Target, a DUF6702 family protein from Reichenbachiella sp.: MNLKVLFVLIGCIWGQHALGHELNFGLFDLYEKENLFYMEIRLDKVNTLKAIGIDDYSQNIQSLQCELTEYLNENIELQINKMKTWLKYTEISSTEEVVVILAKVIVPHQPVSEIQIRNTILLSEVDTQTNIIKTYFHERNRSFRLNADRTSTLIKY

Starting binder, a 75-residue minibinder: NDDDDSSDDLQFLILFIKFLKVMIKFKNSGITNKDSKEYIKYKQEVEMYASALYLERNGGDGDDDDEFDFDFFFL

Structure prediction before any mutation:
């Protein structure tokens, strides 16, 4: 058995151990399209189901829309240009390990000068949870790390 | 007192393996239509893992100079 075959076998063993590990991060993309603001939310599926009180991981995520949207509304506060927004959740889906939520961000559409966000998603479920805010405005891609030590940020353009 | 240092390395490895697994799944799927729901689901998951991997290595807030581009990688 040559060294390359051994590395492949070791990688396969480690791959099996990585299966079933929950993710300790969430991704929150803020962008604009056709004069509307959107937020795309991606979260670990198991931890999200736990946070909304669901034990049955085989349950259809779309049937949990009310519980999920209530949870999201309690844990995300967003202002654009000092105007309060509200999130209209238009799509909820999942992959094997990830819940995906698309929201329209309801606020008058103007060029973005600042974004204020408070995000406490999954911080009570996972001590090491990191919520990554990504913004796509003014042809700039920016990332901001929120966690238990810093749950909010002010982003200026 | 760096108990989390080995945990951070393990988390990075787990993310990298999940990223590779989904990339290989996508490549083996034969999906080419960038507007299909199947393509979008692979893109959403891969870009989530890629974003986390980037942040684990490059920490802090700021501009993302070389963000992973799923559409470009699989031209």
């Amino acid at each position: 058995m040559n060294l390359k075959v051994l590395f492949v076998l070791i990688g396969c063993i480690w791959g099996q151990h990585a299966l079933g590990h929950e993710l300790n991060f969430g991704l929150f993309d803020l962008y604009e399209k056709e004069n509307l603001f959107y937020m795309e939310i991606r979260l670990d599926k198991v931890n999200t189901l736990k946070a909304i009180g669901i034990d049955d991981y085989s349950q259809n995520i779309q049937s949990l829309q009310c519980e999920l949207t209530e949870y999201l509304n309690e844990n995300i506060e967003l202002q654009i240009n000092k105007m309060k927004t509200w999130l209209k959740y238009t799509e909820i889906s999942s992959t094997e390990e990830v819940v995906v939520i698309l929201a329209k961000v309801i606020v008058p559409h103007q060029p973005v000068s600042e974004i204020q966000i408070r995000n406490t998603i999954l911080l009570s479920e996972v001590d090491t949870q990191t919520n990554i805010i990504k913004t796509y405005f003014h042809e700039r891609n920016r990332s901001f790390r929120l966690n238990a030590d810093r749950t909010s940020t002010l982003i200026k353009y | 007192n760096d108990d989390d240092d080995s945990s951070d390395d393990l988390q990075f490895l787990i993310l990298f393996i999940k990223f590779l697994k989904v990339m290989i799944k996508f490549k083996n799927s034969g999906i080419t239509n960038k507007d299909s729901k199947e393509y979008i689901k692979y893109k959403q998951e891969v870009e989530m893992y890629a974003s986390a991997l980037y942040l684990e290595r490059n920490g802090g807030d700021g501009d993302d100079d070389d963000e992973f581009d799923f559409d470009f990688f699989f031209l």

The site is mainly a sheet face, with hydrophobic target residues (Phe25, Leu27, Val98, Ile132) among charged ones (Arg42, Lys134, Arg145). The binder's second helix lies across it, its first helix meets target Trp14 to Phe25 and Glu97, and its acidic loop follows target Arg140 to Arg145. All structures and binding effects here are model predictions, and experiments might show otherwise. Mutated positions are the binder's, and the residues they contact are the target's.

## Trial 1

Ser7His/Glu47Tyr/Leu55Phe/Glu56Ile. Ser7 and Glu56 have no stable partners, Glu47 grazes target Leu27 and Arg42, and Leu55 meets Ile132 and Arg145. Relative to the start, the predicted association is much stronger, making this the current lead.

Tyr47 covers target Leu27 and hydrogen-bonds to Asp29 and Lys134, Phe55 reaches Phe25, Ile132, Lys134 and Ser143, and His7 and Ile56 make light contacts. The aromatic rings probably cover the sheet better, though no mutation is isolated.

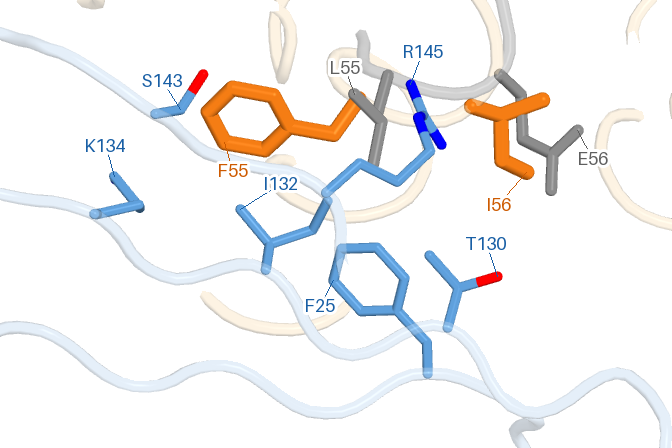
Leu55Phe and Glu56Ile (old side chains gray, new orange) with target Phe25, Ile132 and Arg145 (blue). Only one of the repeated predictions is pictured each time, with dashes for its possible hydrogen bonds; the text follows the consensus of the predictions, so the two can differ.

## Trial 2

Lys41Arg/Ile56Val/Gly59Asp. Lys41 rests on target Thr95, Ile56 brushes Arg145, and Gly59's backbone hydrogen-bonds to Arg145. The set seems to hurt predicted binding and is dropped.

Arg41 keeps Thr95 and Val56 finds Phe25, but Asp59 loses its hydrogen bond, and neighboring loop backbone bonds go too. Glycine's flexibility may help the loop fit.

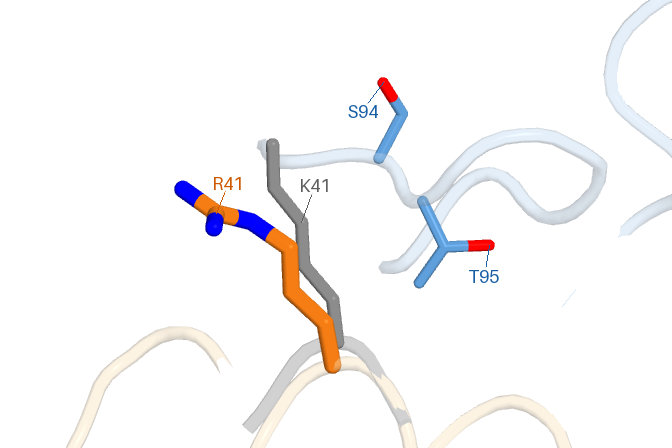
Lys41Arg near target Ser94 and Thr95.

## Trial 3

Leu15Ala/Gly62Ser/Asp65Pro. Leu15 grazes target Leu23, Gly62 bonds through its backbone to Arg142 and Ser143, and Asp65 bonds to Asn141 and Ser143. The prediction is a gain in affinity, and this becomes the current lead.

Ala15 still grazes target Leu23, Ser62 keeps the Ser143 bond, and Pro65 only rests on Asn141. Binder Asp8 gains a salt bridge to target Arg145, and binder Gln11 engages target Glu22 and Leu23. The first helix may seat better, or proline may stiffen the loop.

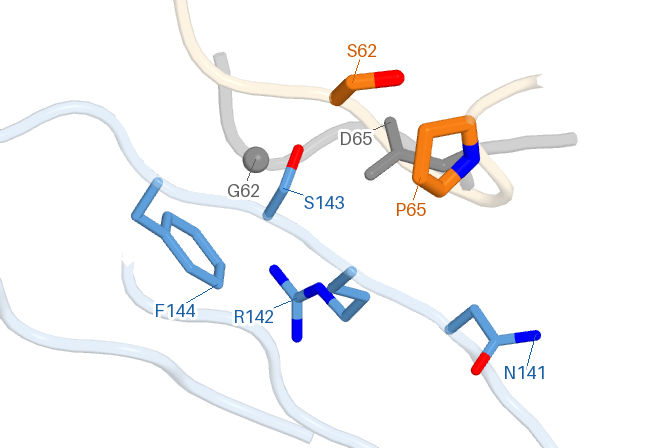
Asp65Pro and Gly62Ser along target Asn141 to Phe144.

## Trial 4

Gln44Ala/Glu45Leu/Phe55Met/Asp61Ile. Gln44 hydrogen-bonds to target Arg42, and Glu45 to Thr95 and the adjoining backbone. Phe55 covers Phe25 and Ile132, while Asp61 bonds to Arg145's backbone and pairs with Arg150. The set is predicted to be very unfavorable and is discarded.

Met55 retains target Phe25 and Ile132, but Ala44 and Leu45 cannot form the side-chain hydrogen bonds, and Ile61 disengages. Losing these polar anchors is the likely cost.

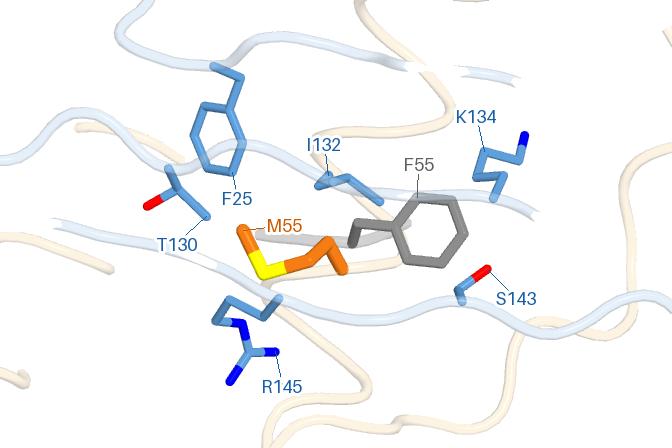
Phe55Met among target Phe25, Ile132 and Lys134.

## Trial 5

Ile17Asp/Gln44Asn/Arg57Ala. Ile17 touches target Ala18, Gln44 meets Arg42 and Val100, and Arg57 has no regular partner. In predicted binding this is neither a gain nor a loss, so the lead stands.

Asn44 preserves both contacts, suggesting that a shorter amide suffices. Asp17 and Ala57 sit free of the target.

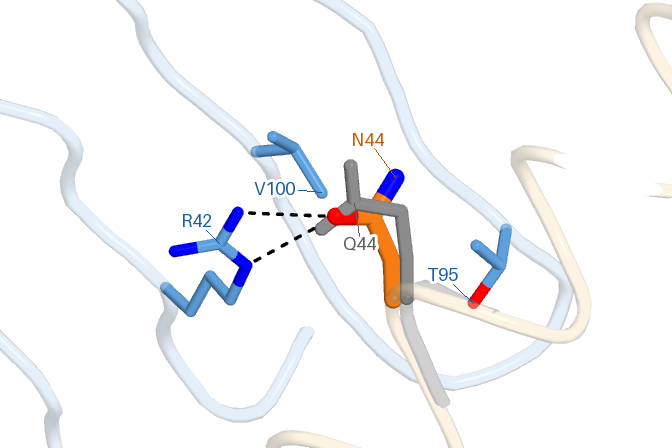
Gln44Asn with target Arg42 and Val100.

## Trial 6

Lys18Glu/Gln44Met/Asp61Pro. Lys18 pairs with target Glu97 and bonds to His21's backbone, Gln44 bonds to Arg42, and Asp61 to Arg145 and Arg150. Relative to the current lead, the modelled association is far weaker, and the set is rejected.

No reliable placement emerges, so new contacts are unknown. Plausibly Glu18 repels target Glu97, while Met44 and Pro61 give up polar bonds.

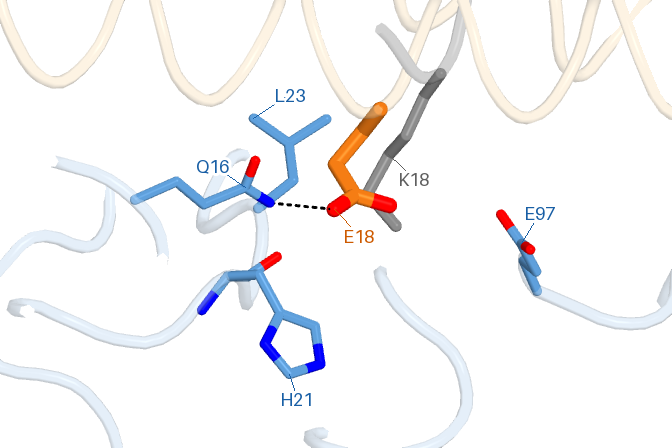
Lys18Glu near target His21, Leu23 and Glu97.

## Trial 7

Ile14Leu/Ala52Ile/Ser62Asp. Ile14 lies against target Ala18 and His21, Ala52 against Leu23 and Phe25, and Ser62 bonds to Ser143's backbone. These look neutral for predicted binding and are not kept.

Leu14 shifts toward target Gly20 and Leu23, and Ile52 keeps alanine's partners. Asp62 trades the backbone bond for an Arg142 salt bridge, perhaps an even exchange.

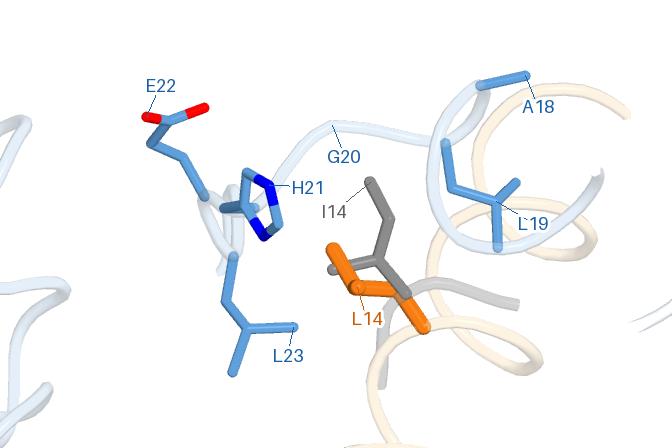
Ile14Leu beside target Ala18 to Leu23.

## Trial 8

Lys18Val/Lys41Asn/Glu45Tyr. Lys18 holds target His21 and Glu97, while Lys41 and Glu45 meet Thr95, with Glu45 also bonding to the Glu96 and Glu97 backbone. The computed result is a large loss in affinity, and the lead stays.

The binder again has no dependable position. Both such cases replace Lys18, which suggests its positive charge matters, although bulky Tyr45 could also disturb this edge.

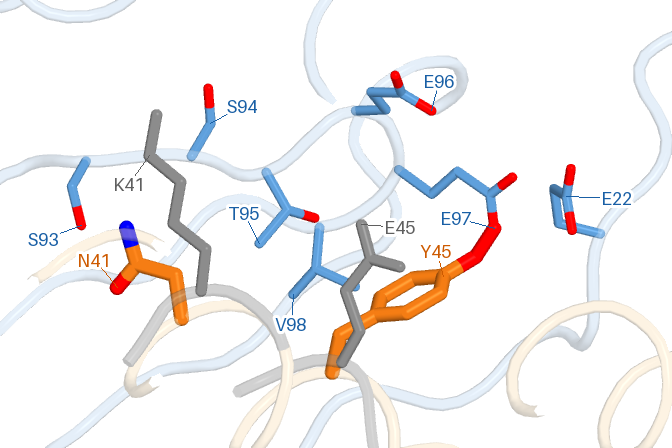
Glu45Tyr and Lys41Asn near target Thr95, Glu96 and Glu97.

## Trial 9

Ile17Val/Met48Phe/Ser62Asp. Ile17 touches target Ala18, Met48 sits among Leu23, Phe25, Arg42, Leu43 and Val98, and Ser62 bonds to Ser143. The set is neutral for modelled binding and is left behind.

Phe48 keeps those neighbors and adds target Asp44, so the spot apparently accepts a ring. Val17 adds Gly15 and Leu19, and Asp62 pairs with Arg142. Binder Asp8 loses its salt bridge, possibly offsetting these additions.

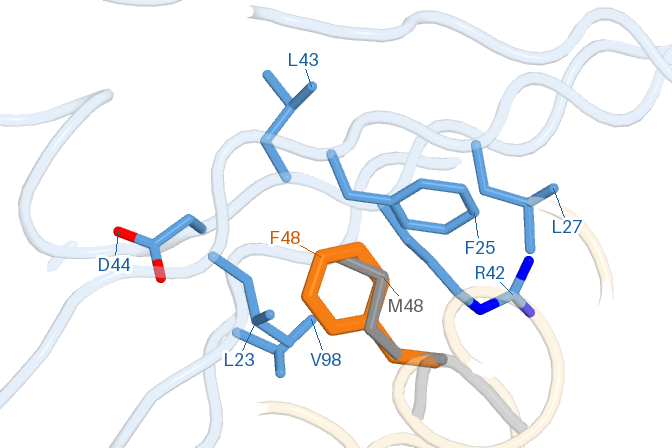
Met48Phe among target Leu23, Phe25, Arg42 and Val98.

## Trial 10

Ala15Asp/Lys25Arg/Ser62Thr/Asp63Ser. Ala15 skims target Leu23, Lys25 pairs with Glu96, Ser62 bonds to Ser143, and Asp63 pairs with Arg140 and Arg142. Predicted binding takes a large step backward, so none is adopted.

Arg25 and Thr62 add polar bonds, but Ser63 loses its salt bridges and Asp15 puts a charge near hydrophobic target Leu23. Binder His7, Asp8 and Gln11 also lose contacts. Either the lost loop charge or a disturbed first helix could be responsible.

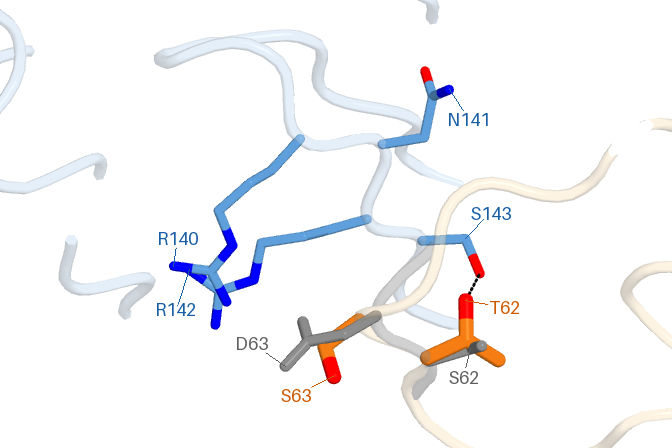
Ser62Thr and Asp63Ser along target Arg140 to Ser143.

## Trial 11

Phe19Leu/Gln44Asn/Phe55Met/Ile56Leu. Phe19 has no lasting contact, Gln44 bonds to target Arg42, Phe55 covers Phe25 and Ile132, and Ile56's backbone bonds to Arg145. The predicted association is essentially unaltered, as is the lead.

Leu19 stays free, Asn44 keeps its bond, Met55 retains target Phe25 and Ile132, and Leu56 meets Phe25. Methionine seems adequate at 55, which points to the polar losses in trial 4.

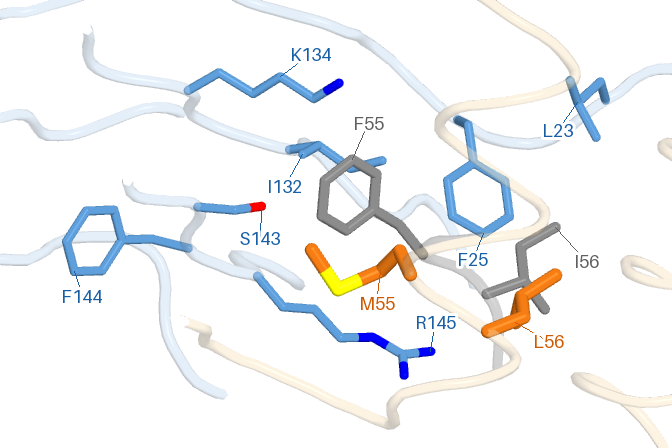
Phe55Met and Ile56Leu with target Phe25, Ile132 and Arg145.

## Trial 12

Phe16Val/Ile17Asp/Gln44Asp/Ala52Ile. Phe16 has no steady partner, Ile17 touches target Ala18, Gln44 meets Arg42 and Val100, and Ala52 meets Leu23 and Phe25. Modelled binding seems unaffected, and the set is not retained.

Asp44 forms a salt bridge with target Arg42, apparently serving about as well as an amide. Ile52 has the same partners as before, Asp17 grazes Leu19, and Val16 touches nothing.

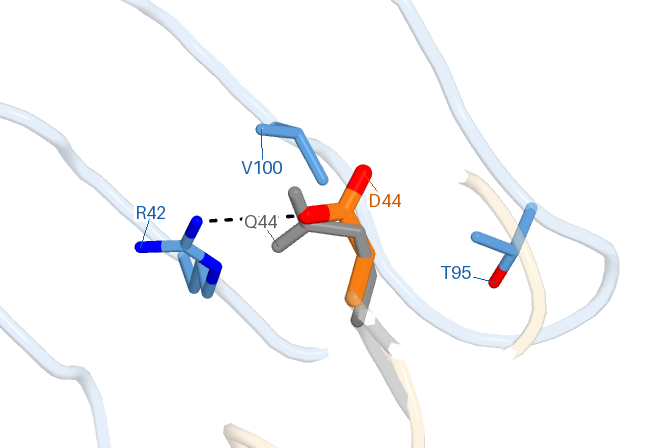
Gln44Asp with target Arg42 and Val100.

## Trial 13

Leu13Phe/Lys41Tyr/Tyr47Ile. Leu13 contacts target Trp14 and Ala18, Lys41 contacts Thr95, and Tyr47 spans Leu27, Asp29, Arg42 and Lys134. The prediction shows no real difference in affinity, so the lead remains.

Phe13 keeps its partners, Tyr41 adds a bond to target Glu96's backbone, and Ile47 retains only Arg42. Either Tyr47's hydrogen bonds are dispensable or Tyr41 compensates.

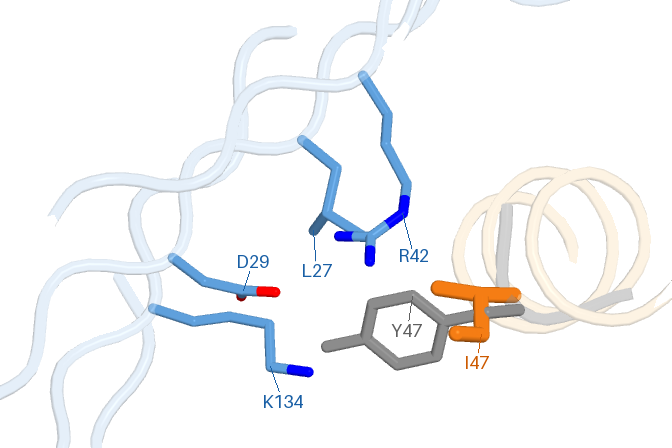
Tyr47Ile near target Leu27, Asp29, Arg42 and Lys134.

## Trial 14

Asp4Asn/Gln44Asn/Ala52Ile/Phe70Met. Asp4 and Phe70 lack stable contacts, Gln44 bonds to target Arg42, and Ala52 faces Leu23 and Phe25. The set is favorable for predicted binding and becomes the current lead.

Asn4 brushes target Arg145 and Asn147, Asn44 and Ile52 keep their partners, and Met70 stays free. Binder Tyr47 adds a bond to target Tyr136. Asn44 and Ile52 each appeared in neutral trials, so the source of the gain is unclear.

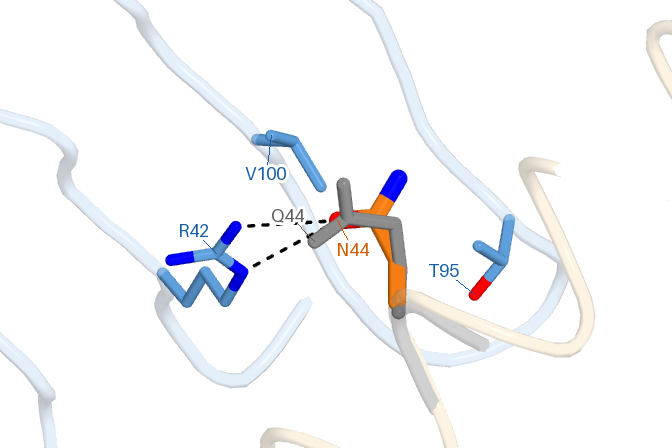
Gln44Asn beside target Arg42, Thr95 and Val100.

## Trial 15

Tyr47Leu/Ile52Arg/Glu67Ala. Tyr47 hydrogen-bonds to target Asp29, Lys134 and Tyr136, Ile52 lies on Leu23 and Phe25, and Glu67 skims Lys134, Tyr136 and Asn141. This is a large step backward in computed binding and is dropped.

Leu47 loses the hydrogen bonds, Arg52 keeps only target Phe25, and Ala67 detaches. Since Ile47 was tolerated, the charge on a hydrophobic patch at 52 is the stronger suspect.

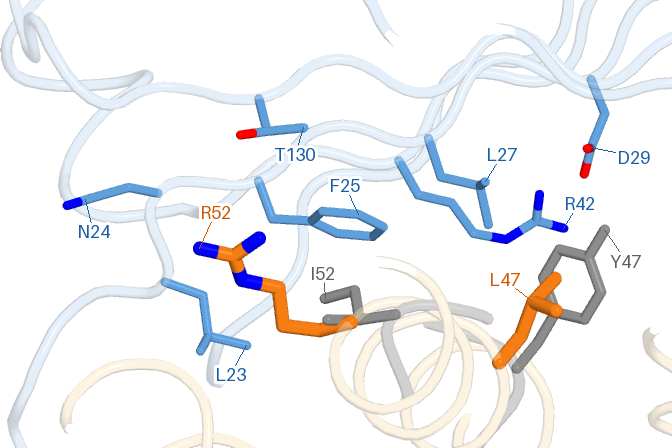
Tyr47Leu and Ile52Arg with target Leu23, Phe25, Leu27 and Asp29.

## Trial 16

Asn1Ser/Asp2Glu/Phe68Ile. None of the old residues contacts the target consistently. The modelled association is about the same, and the lead holds.

Ser1 and Glu2 remain free and Ile68 just reaches target Lys134, as expected of peripheral positions.

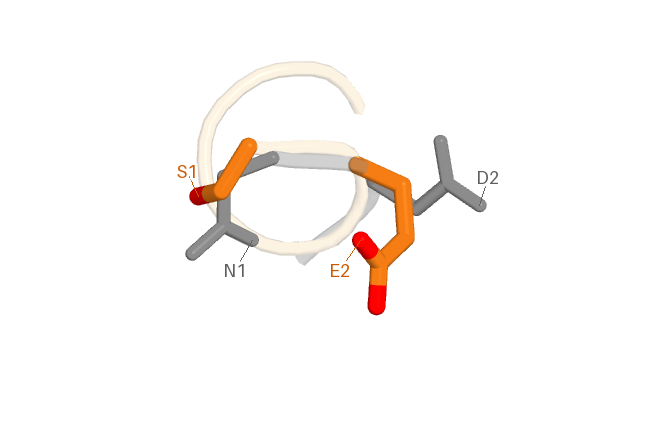
Asn1Ser and Asp2Glu, with no target residue close enough to draw.

## Trial 17

Tyr47Leu/Phe55Ala/Ser62Gly/Asp63Gly. Tyr47 bonds to target Asp29, Lys134 and Tyr136, and Phe55 spans Phe25, Ile132 and Ser143 to Arg145. Ser62 bonds to Ser143, and Asp63 pairs with Arg140 and Arg142. The set seems to hurt predicted binding badly and is rejected.

Leu47 makes only faint contact, Ala55 keeps just target Ile132, and both glycines merely graze Asn141. Reduced hydrophobic cover and a released loop probably share the blame.

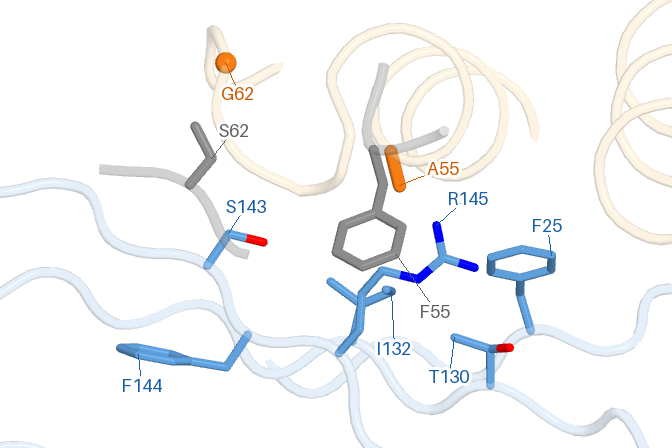
Phe55Ala and Ser62Gly with target Phe25, Ile132 and Ser143.

## Trial 18

Asp3Ala/Leu13Pro/Phe72Tyr. None of these positions has a stable partner in the current lead. The prediction is a gain in affinity, and all are kept.

The new residues also stay off the target, but binder Asn4 and His7 gain hydrogen bonds to target Asn147 and Thr130. Proline may reshape the first helix, though the contacts do not establish a cause.

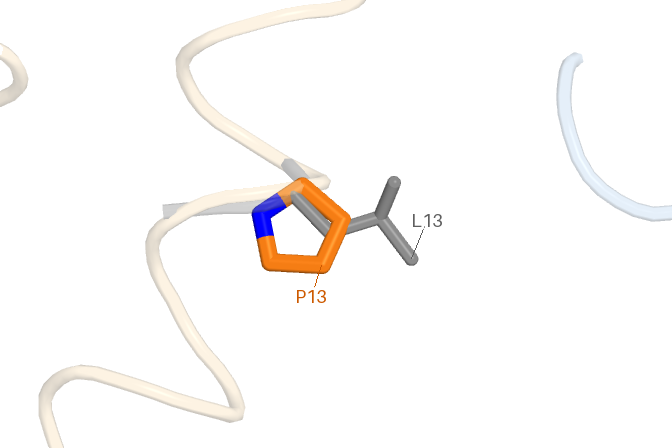
Leu13Pro, with no target residue within drawing range.

## What the predictions favor

The best design, from trial 18, combines trials 1, 3, 14 and 18 and is predicted to bind far better than the start, with a confidently modelled interface.

Final binder: NDANDSHDDLQFPIAFIKFLKVMIKFKNSGITNKDSKEYIKYKNEVYMYASILYFIRNGGDSDDPDEFDMDYFFL

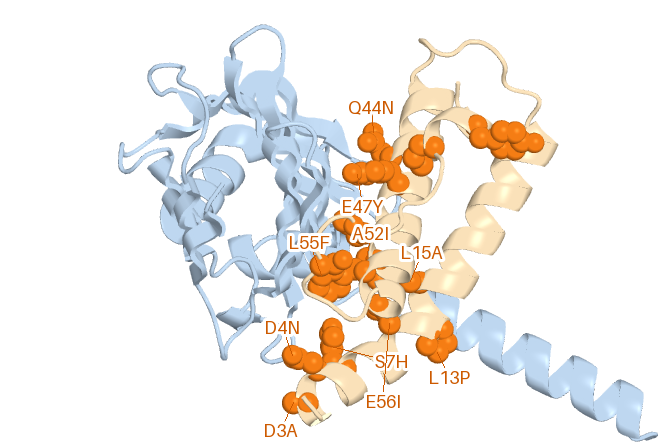
The final complex, with the target pale blue, the binder pale orange and side chains changed from the start as orange spheres.

The predictions favor a hydrophobic center on the binder's second helix: Met or Phe at 48, Ala or Ile at 52 over target Leu23 and Phe25, and Phe or Met at 55 against target Ile132. Tyr at 47 adds hydrogen bonds to target Asp29, Lys134 and Tyr136, but appears replaceable.

Around this center they favor matched polar groups: binder Lys18 for target Glu97, an amide or acid at 44 for target Arg42, binder Glu45 for target Thr95, and binder Asp61 and Asp63 for target Arg150, Arg140 and Arg142. The loop also pairs its backbone with target Asn141 and Ser143, while binder Asn4, His7, Asp8 and Gln11 add polar contacts from the first helix.

They argue against charge at 15 or 52, alanine at 55, replacing Gly59, and stripping the polar anchors. Every trial changes several residues together, so these preferences remain inferences.